# Designing a minibinder against a Bacteroidaceae endonuclease

The target is an endonuclease, an enzyme that cuts nucleic acid chains, from the Bacteroidaceae. The binding site spans several strands and their connecting loops.

Target sequence: MSSEIWKPIKGYEGLYEVSSLGRIKSMPKKFIRNGAVTHFEEKILTPSDSHGYRSVVLTKNGIHKTHSVHRLVALAFIQNPNNYTQINHKDENKSNNRVENLEWCTHSYNMNYGTLQERKGKANGVPVYQYTKSGDFVKKYPSLKSAAVSNGFQSSPIQNCCCGRSKTSYGFIWKY

Starting binder, 73 residues: EEDFGKNPESRKKAARILLEKYKPKTDDELIKAMAKVLRENFGFKNVDEYNLQVIVFESFPFVKKAYEEVKAQ

Co-folded model of the target and the binder:
Amino acid sequence: MSSEIWKPIKGYEGLYEVSSLGRIKSMPKKFIRNGAVTHFEEKILTPSDSHGYRSVVLTKNGIHKTHSVHRLVALAFIQNPNNYTQINHKDENKSNNRVENLEWCTHSYNMNYGTLQERKGKANGVPVYQYTKSGDFVKKYPSLKSAAVSNGFQSSPIQNCCCGRSKTSYGFIWKY
Amino acid sequence: EEDFGKNPESRKKAARILLEKYKPKTDDELIKAMAKVLRENFGFKNVDEYNLQVIVFESFPFVKKAYEEVKAQ
């Protein structure tokens, strides 16, 4: 549980800030035109949506530039000692720009991330090893559930084998 | 989307649209027309109104200069 932290956006100090929750704030501004003064108060900006990514337009010295919100958060809050060029959304939700959901990464990592998460999900349990009755290695499964599902078997007989309650199950030896 | 104001041609493009479509007569009319031109022609369609107004006021001196130049030609 963390409170929202605000930092100046580099190059826009005094003009815009970015928060640890992925919000962008326009700081107070004043414009004078023919003696008339127009004030803009501090305001949380509403980002635009472009292909699922959040973006904002920031302005300085008559130049207006579109920035990706996730890049502004990562640049302000996350060290990048390896000079990675991309930012991954850990929950695969491009609208979730909370700092804890972001990480600097390579292009290849970012492109393959969905497949990687599927493989990690399969490895949540203790690995299970399958052998023939003669002891030849057949396959490693990331969990008991994976071993059962992959073969169309029930988990309990495999578990009994892994725990030593049975010597074999479904014609195989199963070990943790 | 585009870095409006970075290229002098973007200011000239805005100025020509202002001259052809809106023909603003006062600074206030120019400001109102600039917001429409940015939304319709420069990729600011989905920028929230508050931030669009900041952009308009920030860019006003530069676009007004370009407008007066285009109008004089």
């Amino acid at each position: 549980m963390s409170s929202e932290i605000w930092k100046p956006i580099k190059g826009y100090e005094g003009l815009y800030e970015v928060s640890s929750l992925g919000r962008i704030k326009s700081m107070p501004k004043k414009f004078i035109r023919n003696g008339a003064v127009t004030h803009f108060e501090e305001k949380i900006l509403t980002p635009s949506d472009s292909h699922g990514y959040r973006s904002v337009v920031l302005t300085k010295n008559g130049i207006h530039k579109t920035h990706s919100v996730h890049r502004l958060v990562a640049l302000a809050f996350i060290q990048n000692p390896n000079n990675y060029t991309q930012i991954n959304h850990k929950d695969e939700n491009k609208s979730n720009n909370r700092v804890e959901n972001l990480e600097w990464c390579t292009h290849s990592y970012n492109m393959n991330y969905g497949t990687l998460q599927e493989r990690k999900g399969k490895a949540n349990g203790v690995p299970v090893y399958q052998y023939t009755k003669s002891g030849d290695f057949v396959k490693k499964y990331p969990s008991l559930k994976s071993a059962a599902v992959s073969n169309g078997f029930q988990s309990s007989p495999i578990q009994n084998c892994c725990c030593g309650r049975s010597k074999t199950s479904y014609g195989f030896i199963w070990k943790y | 989307e585009e870095d409006f104001g970075k290229n002098p041609e973007s200011r000239k493009k805005a100025a020509r649209i202002l001259l052809e479509k809106y023909k603003p007569k006062t600074d206030d009319e120019l400001i109102k027309a600039m917001a429409k031109v940015l939304r319709e022609n420069f990729g600011f369609k989905n920028v929230d109104e508050y931030n669009l107004q900041v952009i308009v006021f920030e860019s006003f001196p530069f676009v007004k200069k370009a407008y007066e130049e285009v109008k004089a030609q």

The binder's third helix lies against a largely nonpolar surface formed by target Phe31, Phe40, Leu45 and Val57. Its second helix meets target Arg33, and its N-terminal loop runs beside target His64. Each round tests one mutation on the template, meaning the best design so far. All structures and outcomes come from a predictive model, and none has been confirmed by experiment.

Round 1. Tyrosine in place of Phe57, in the binder's third helix, leaves the design about as likely to bind, by the model. Both rings rest against target Phe31, Thr38 and Phe40, so the added hydroxyl brings no new partner, while binder Ile55 loses touch with target Thr59. The template keeps phenylalanine.

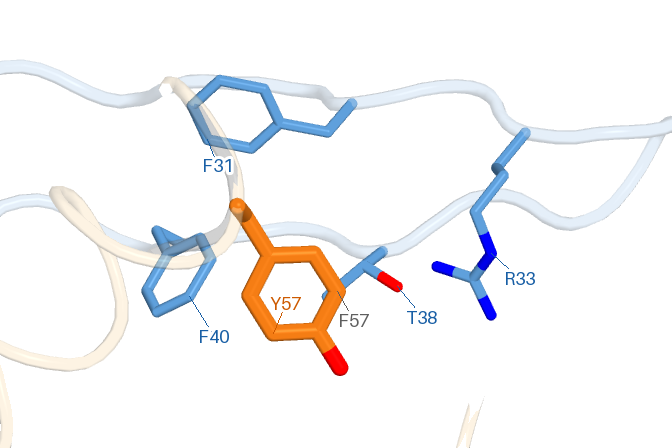
Tyrosine (orange) in place of binder Phe57 (gray), with target Phe31, Arg33, Thr38 and Phe40 in blue. Each close-up shows one of several predicted models, with close polar atoms joined by dashes; the text follows the consensus of the predictions, so the two can differ.

Round 2. With glutamine in place of Asp3, in the N-terminal loop, the model finds binding far less likely. The aspartate lies against target Lys65, whereas the variant cannot be placed reliably on the target. Losing a negative charge near lysine may matter, but that is an inference. Asp3 stays.

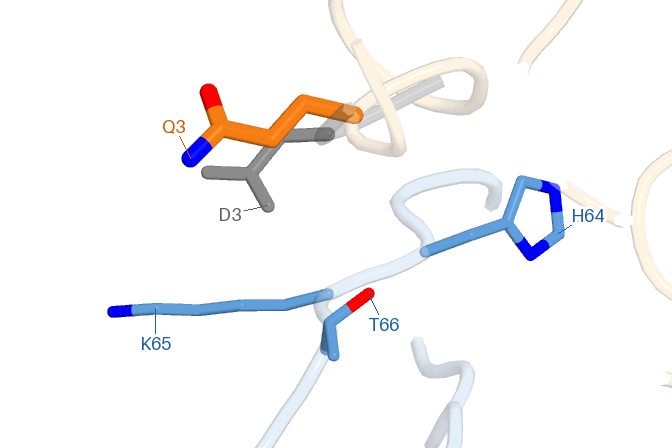
Glutamine in place of binder Asp3, overlaid on the template's pose, near target His64, Lys65 and Thr66.

Round 3. Histidine in place of Tyr50, in the third helix, makes no appreciable difference to predicted binding. Like tyrosine, it contacts target Phe40 and Lys43 and hydrogen-bonds to the backbone of Glu41. Elsewhere, binder Asp27 gains a salt bridge to target Arg33, and binder Asp3 leaves target Lys65. The template is unchanged.

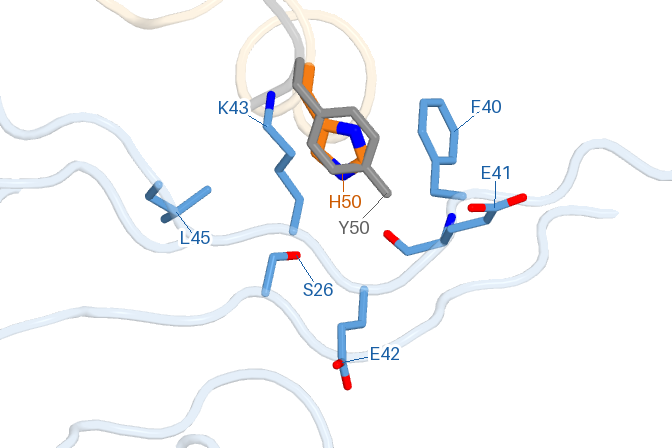
Histidine in place of binder Tyr50, beside target Phe40, Glu41, Lys43 and Leu45.

Round 4. Leucine in place of Asp3 makes the design far less likely to bind, by the model, and is discarded. Again no dependable arrangement emerges. Both polar and nonpolar neutral replacements fare badly, suggesting that aspartate's charge or shape matters. Its contact with target Lys65 cannot be the whole explanation, since round 3 loses that contact at no overall cost.

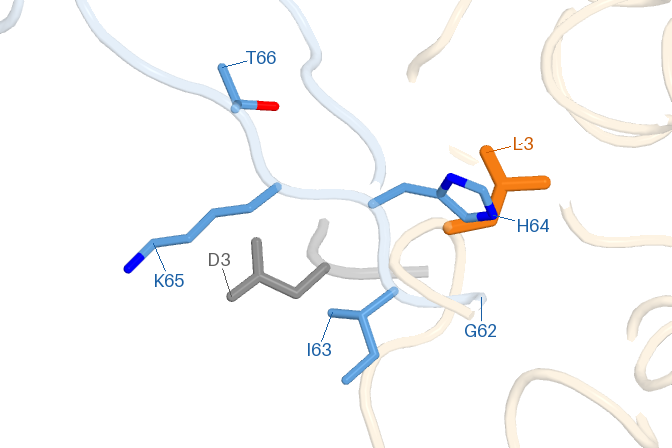
Leucine in place of binder Asp3, overlaid on the template's pose, along target Gly62 to Thr66.

Round 5. Glutamine in place of Phe44, in the loop before the third helix, lowers the modelled likelihood of binding. Phenylalanine presses against target Val57, but glutamine only grazes Val57 and His64. The backbone hydrogen bond from binder Asn46 to target Ser48 also disappears. A polar amide seems a poor partner for valine, and the template stands.

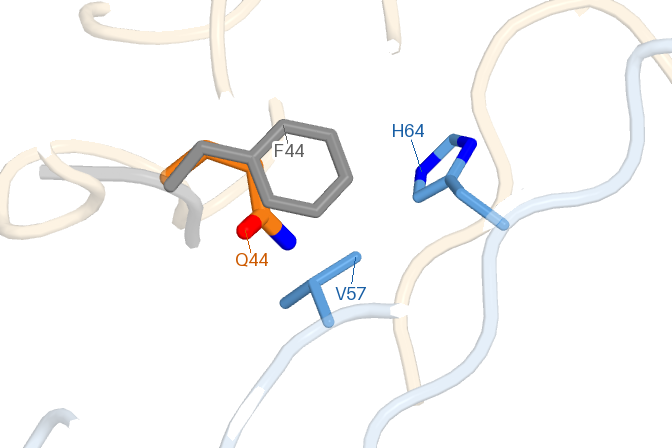
Glutamine in place of binder Phe44, with target Val57 and His64.

Round 6. Given asparagine in place of Ser59, in the third helix, the design is predicted to be less likely to bind. Serine brushes target His64, while asparagine brushes Gly62, and the binder shifts. Binder Asn51 gains a hydrogen bond to target Tyr16, but binder Asp3, Phe4 and Asp27 all lose packing contacts. The larger side chain may not fit the original arrangement, and serine is retained.

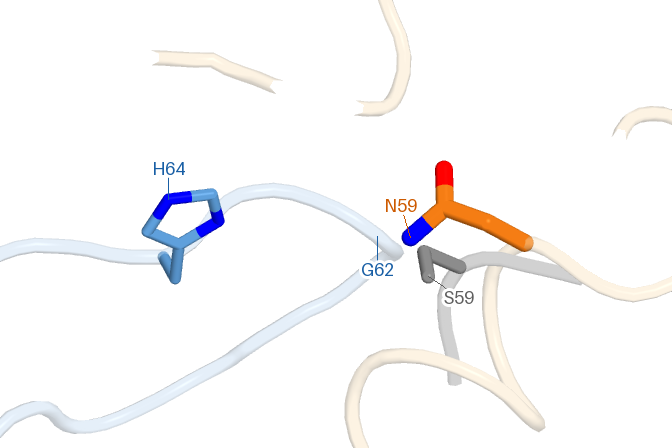
Asparagine in place of binder Ser59, near target Gly62 and His64.

Round 7. Histidine in place of Ile55, in the third helix, makes binding less likely, by the model. It preserves isoleucine's contacts with target Val57, Thr59 and His64 and adds hydrogen bonds to Thr59 and the Val57 backbone. However, binder Asn46 loses its bond to target Ser48, and binder Asp48 its packing against target Thr46. The new bonds apparently do not repay the disturbance, so isoleucine remains.

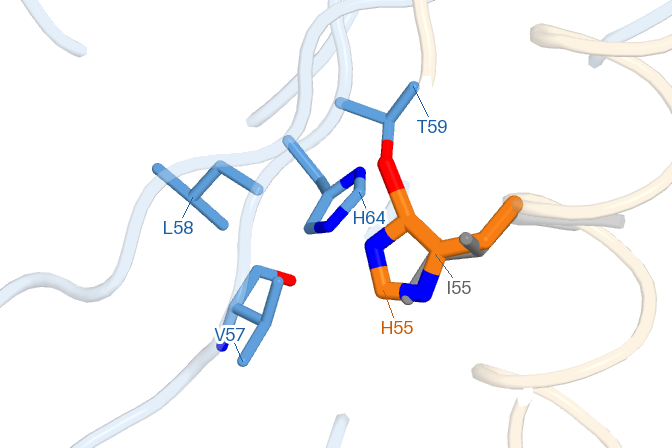
Histidine in place of binder Ile55, with target Val57, Leu58, Thr59 and His64.

Round 8. With leucine in place of Arg11, in the first helix, binding becomes far less likely in the model. Arginine only skims target Gly62, and leucine has no consistent target partner. Other contacts rearrange, with binder Asp3, Phe4 and Asp27 losing packing as in round 6. Direct contacts do not explain so large a drop; arginine may support the binder's own structure. The mutation is dropped.

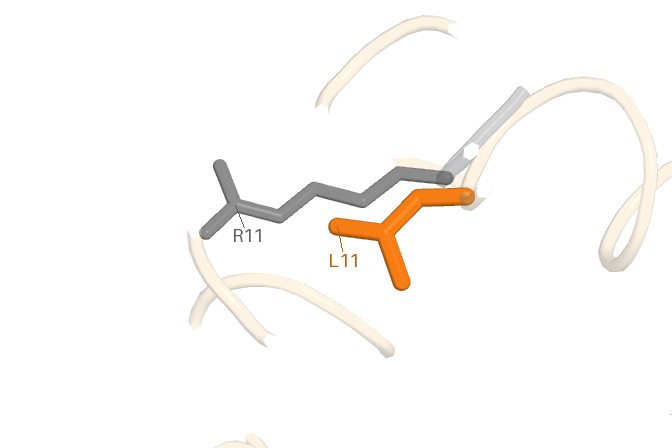
Leucine in place of binder Arg11, with the old binder overlaid on the new pose and no target residue close enough to draw.

Round 9. Leucine in place of Glu1, at the binder's N-terminus, leaves the computed chance of binding much the same. Glutamate has no settled contact, and leucine only just reaches target Val57 and Thr66. Binder Lys6 gains a backbone hydrogen bond with target Gly62, while binder Asp3 leaves target Lys65. The template stays as it is.

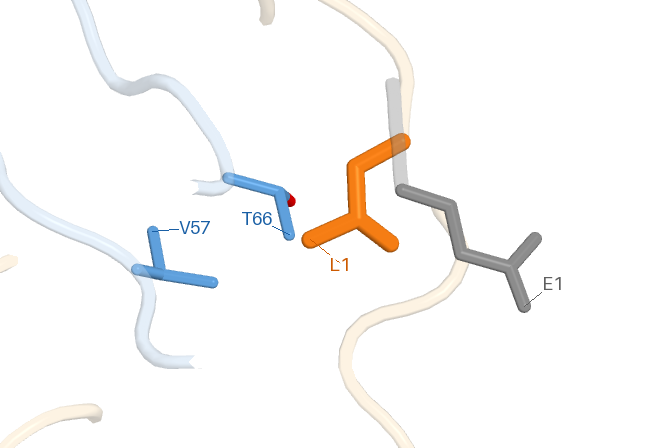
Leucine in place of binder Glu1, near target Val57 and Thr66.

Round 10. Phenylalanine in place of Tyr50 makes the design more likely to bind, by the model. Removing the hydroxyl gives up the hydrogen bond to target Glu41, but the ring keeps target Phe40 and Lys43 and adds Leu45. Tyrosine and histidine both make that bond and both fare less well, so nonpolar packing appears more valuable here. This variant becomes the template.

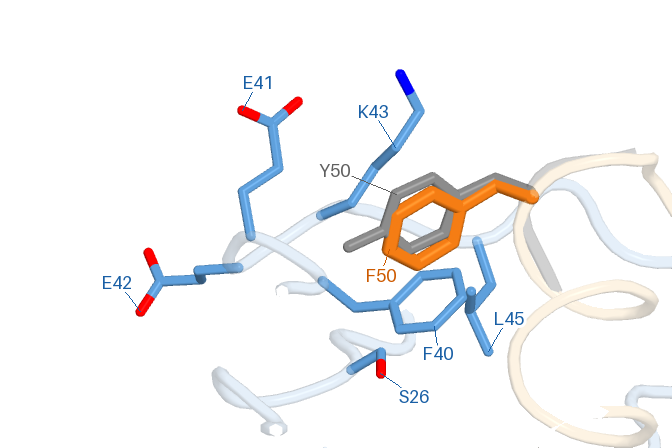
Phenylalanine in place of binder Tyr50, beside target Phe40, Glu41, Lys43 and Leu45.

Round 11. Tryptophan in place of Asp27, in the second helix, yields a design that the model considers far less likely to bind. Aspartate sits against target Arg33 and hydrogen-bonds to Asn34, while the variant finds no convincing placement. A bulky, uncharged ring probably suits this polar, positive spot poorly. Asp27 is kept.

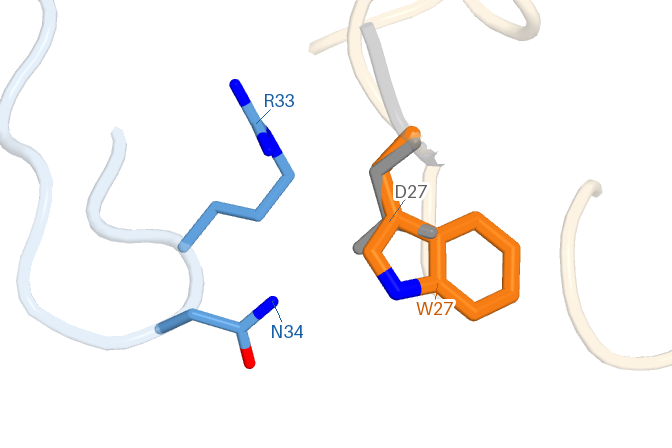
Tryptophan in place of binder Asp27, overlaid on the template's pose, with target Arg33 and Asn34.

Round 12. With tryptophan in place of Phe60, in the third helix, the predicted likelihood of binding falls sharply. Phenylalanine lies against target Arg33, but the variant's position is too uncertain to assign contacts. There may be no room for the larger ring system, and the template keeps Phe60.

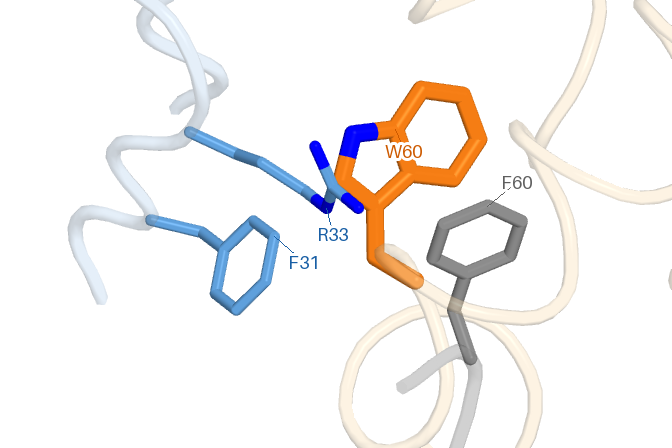
Tryptophan in place of binder Phe60, with target Phe31 and Arg33.

Round 13. Aspartate in place of Glu58, in the third helix, makes binding more likely, by the model. In the current template, glutamate hydrogen-bonds to target Thr59 and the backbone of Asn61 and Gly62. Aspartate keeps these bonds and adds one to the backbone of target Lys60, although binder Ser59 loses a bond to target His64. One carbon shorter, it seems to seat the same charge better in this turn. The mutation is carried forward.

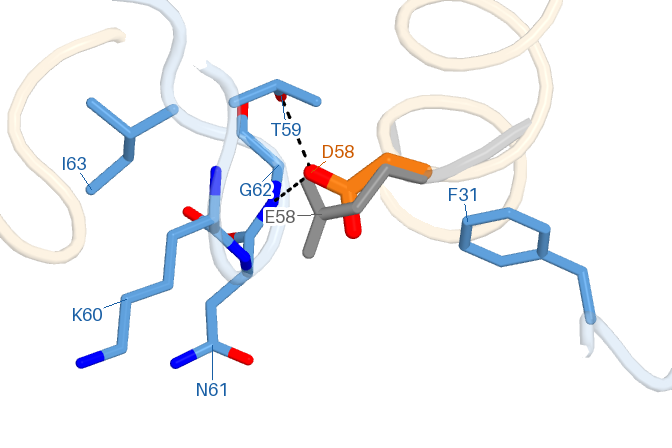
Aspartate in place of binder Glu58, with target Phe31 and Thr59 to Ile63.

Round 14. Given leucine in place of Phe44, the model rates the design more likely to bind. Both side chains contact target Val57 and His64, and the gains appear elsewhere. Binder Val47 meets target Val57, binder Asp3 returns to target Lys65, and binder Phe4 recovers its backbone hydrogen bond with target His64. Leucine stays nonpolar, unlike glutamine, and being smaller than phenylalanine may let its neighbours settle. It joins the template.

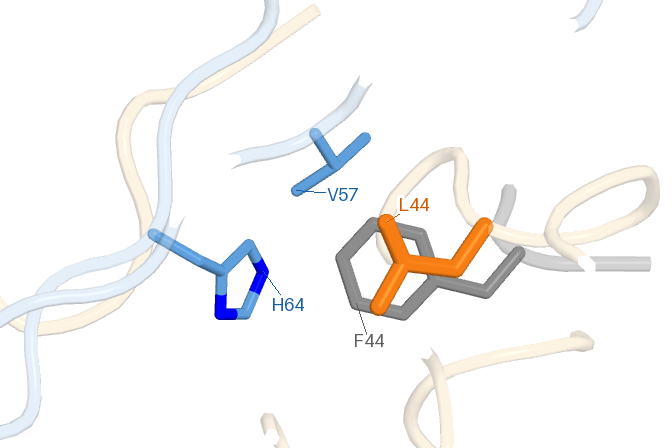
Leucine in place of binder Phe44, with target Val57 and His64.

Round 15. Tryptophan in place of Phe42, in the loop before the third helix, leaves binding about equally likely, by the model. Either ring makes only glancing contact with target His64, so the extra bulk appears to add nothing. The mutation is not adopted.

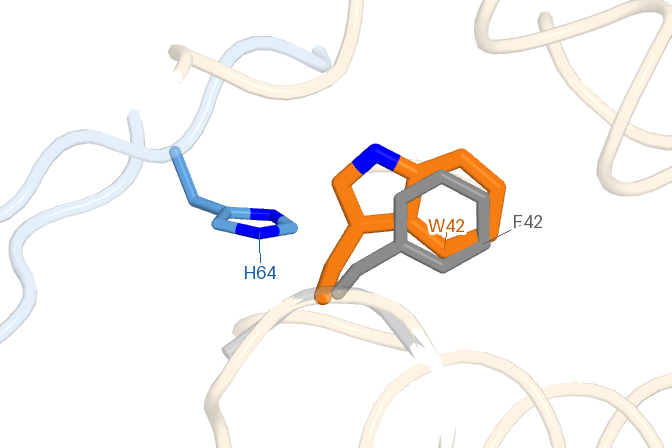
Tryptophan in place of binder Phe42, near target His64.

The best design is the template from round 14, with phenylalanine in place of Tyr50, aspartate in place of Glu58 and leucine in place of Phe44. The model is confident of its interface and finds it far more likely to bind than the starting design.

Final binder: EEDFGKNPESRKKAARILLEKYKPKTDDELIKAMAKVLRENFGLKNVDEFNLQVIVFDSFPFVKKAYEEVKAQ

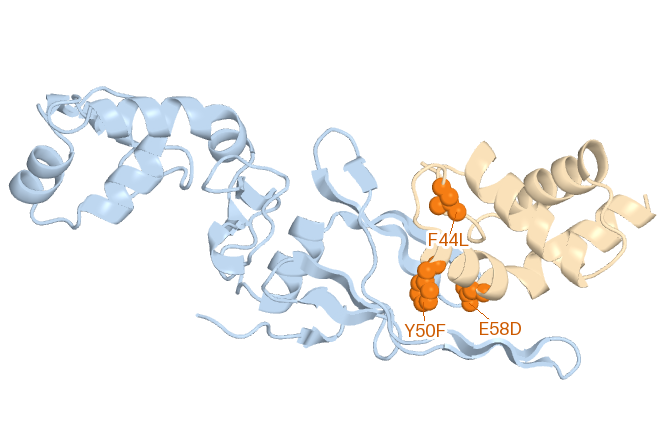
The final complex, with the target pale blue, the binder pale orange and the mutated side chains as orange spheres.

Against this target, the predictions favor a nonpolar helical face, with binder Phe50, Val54 and Phe57 gathered around target Phe40, and binder Ile55 joined by the loop residue Leu44 over target Val57. They prefer a plain aromatic ring at binder position 50, a moderate nonpolar side chain at 44, and a short acid at 58 to bond with the target's Thr59 to Gly62 turn. They also favor keeping binder Asp27 and Phe60 beside target Arg33, along with binder Asp3, Arg11 and Ser59, whose modest contacts understate their apparent importance. On the same computed evidence, the changes to avoid are polar replacements at 44 and 55, tryptophan at 27 or 60, extra bulk at 59, and loss of charge at 3 or 11.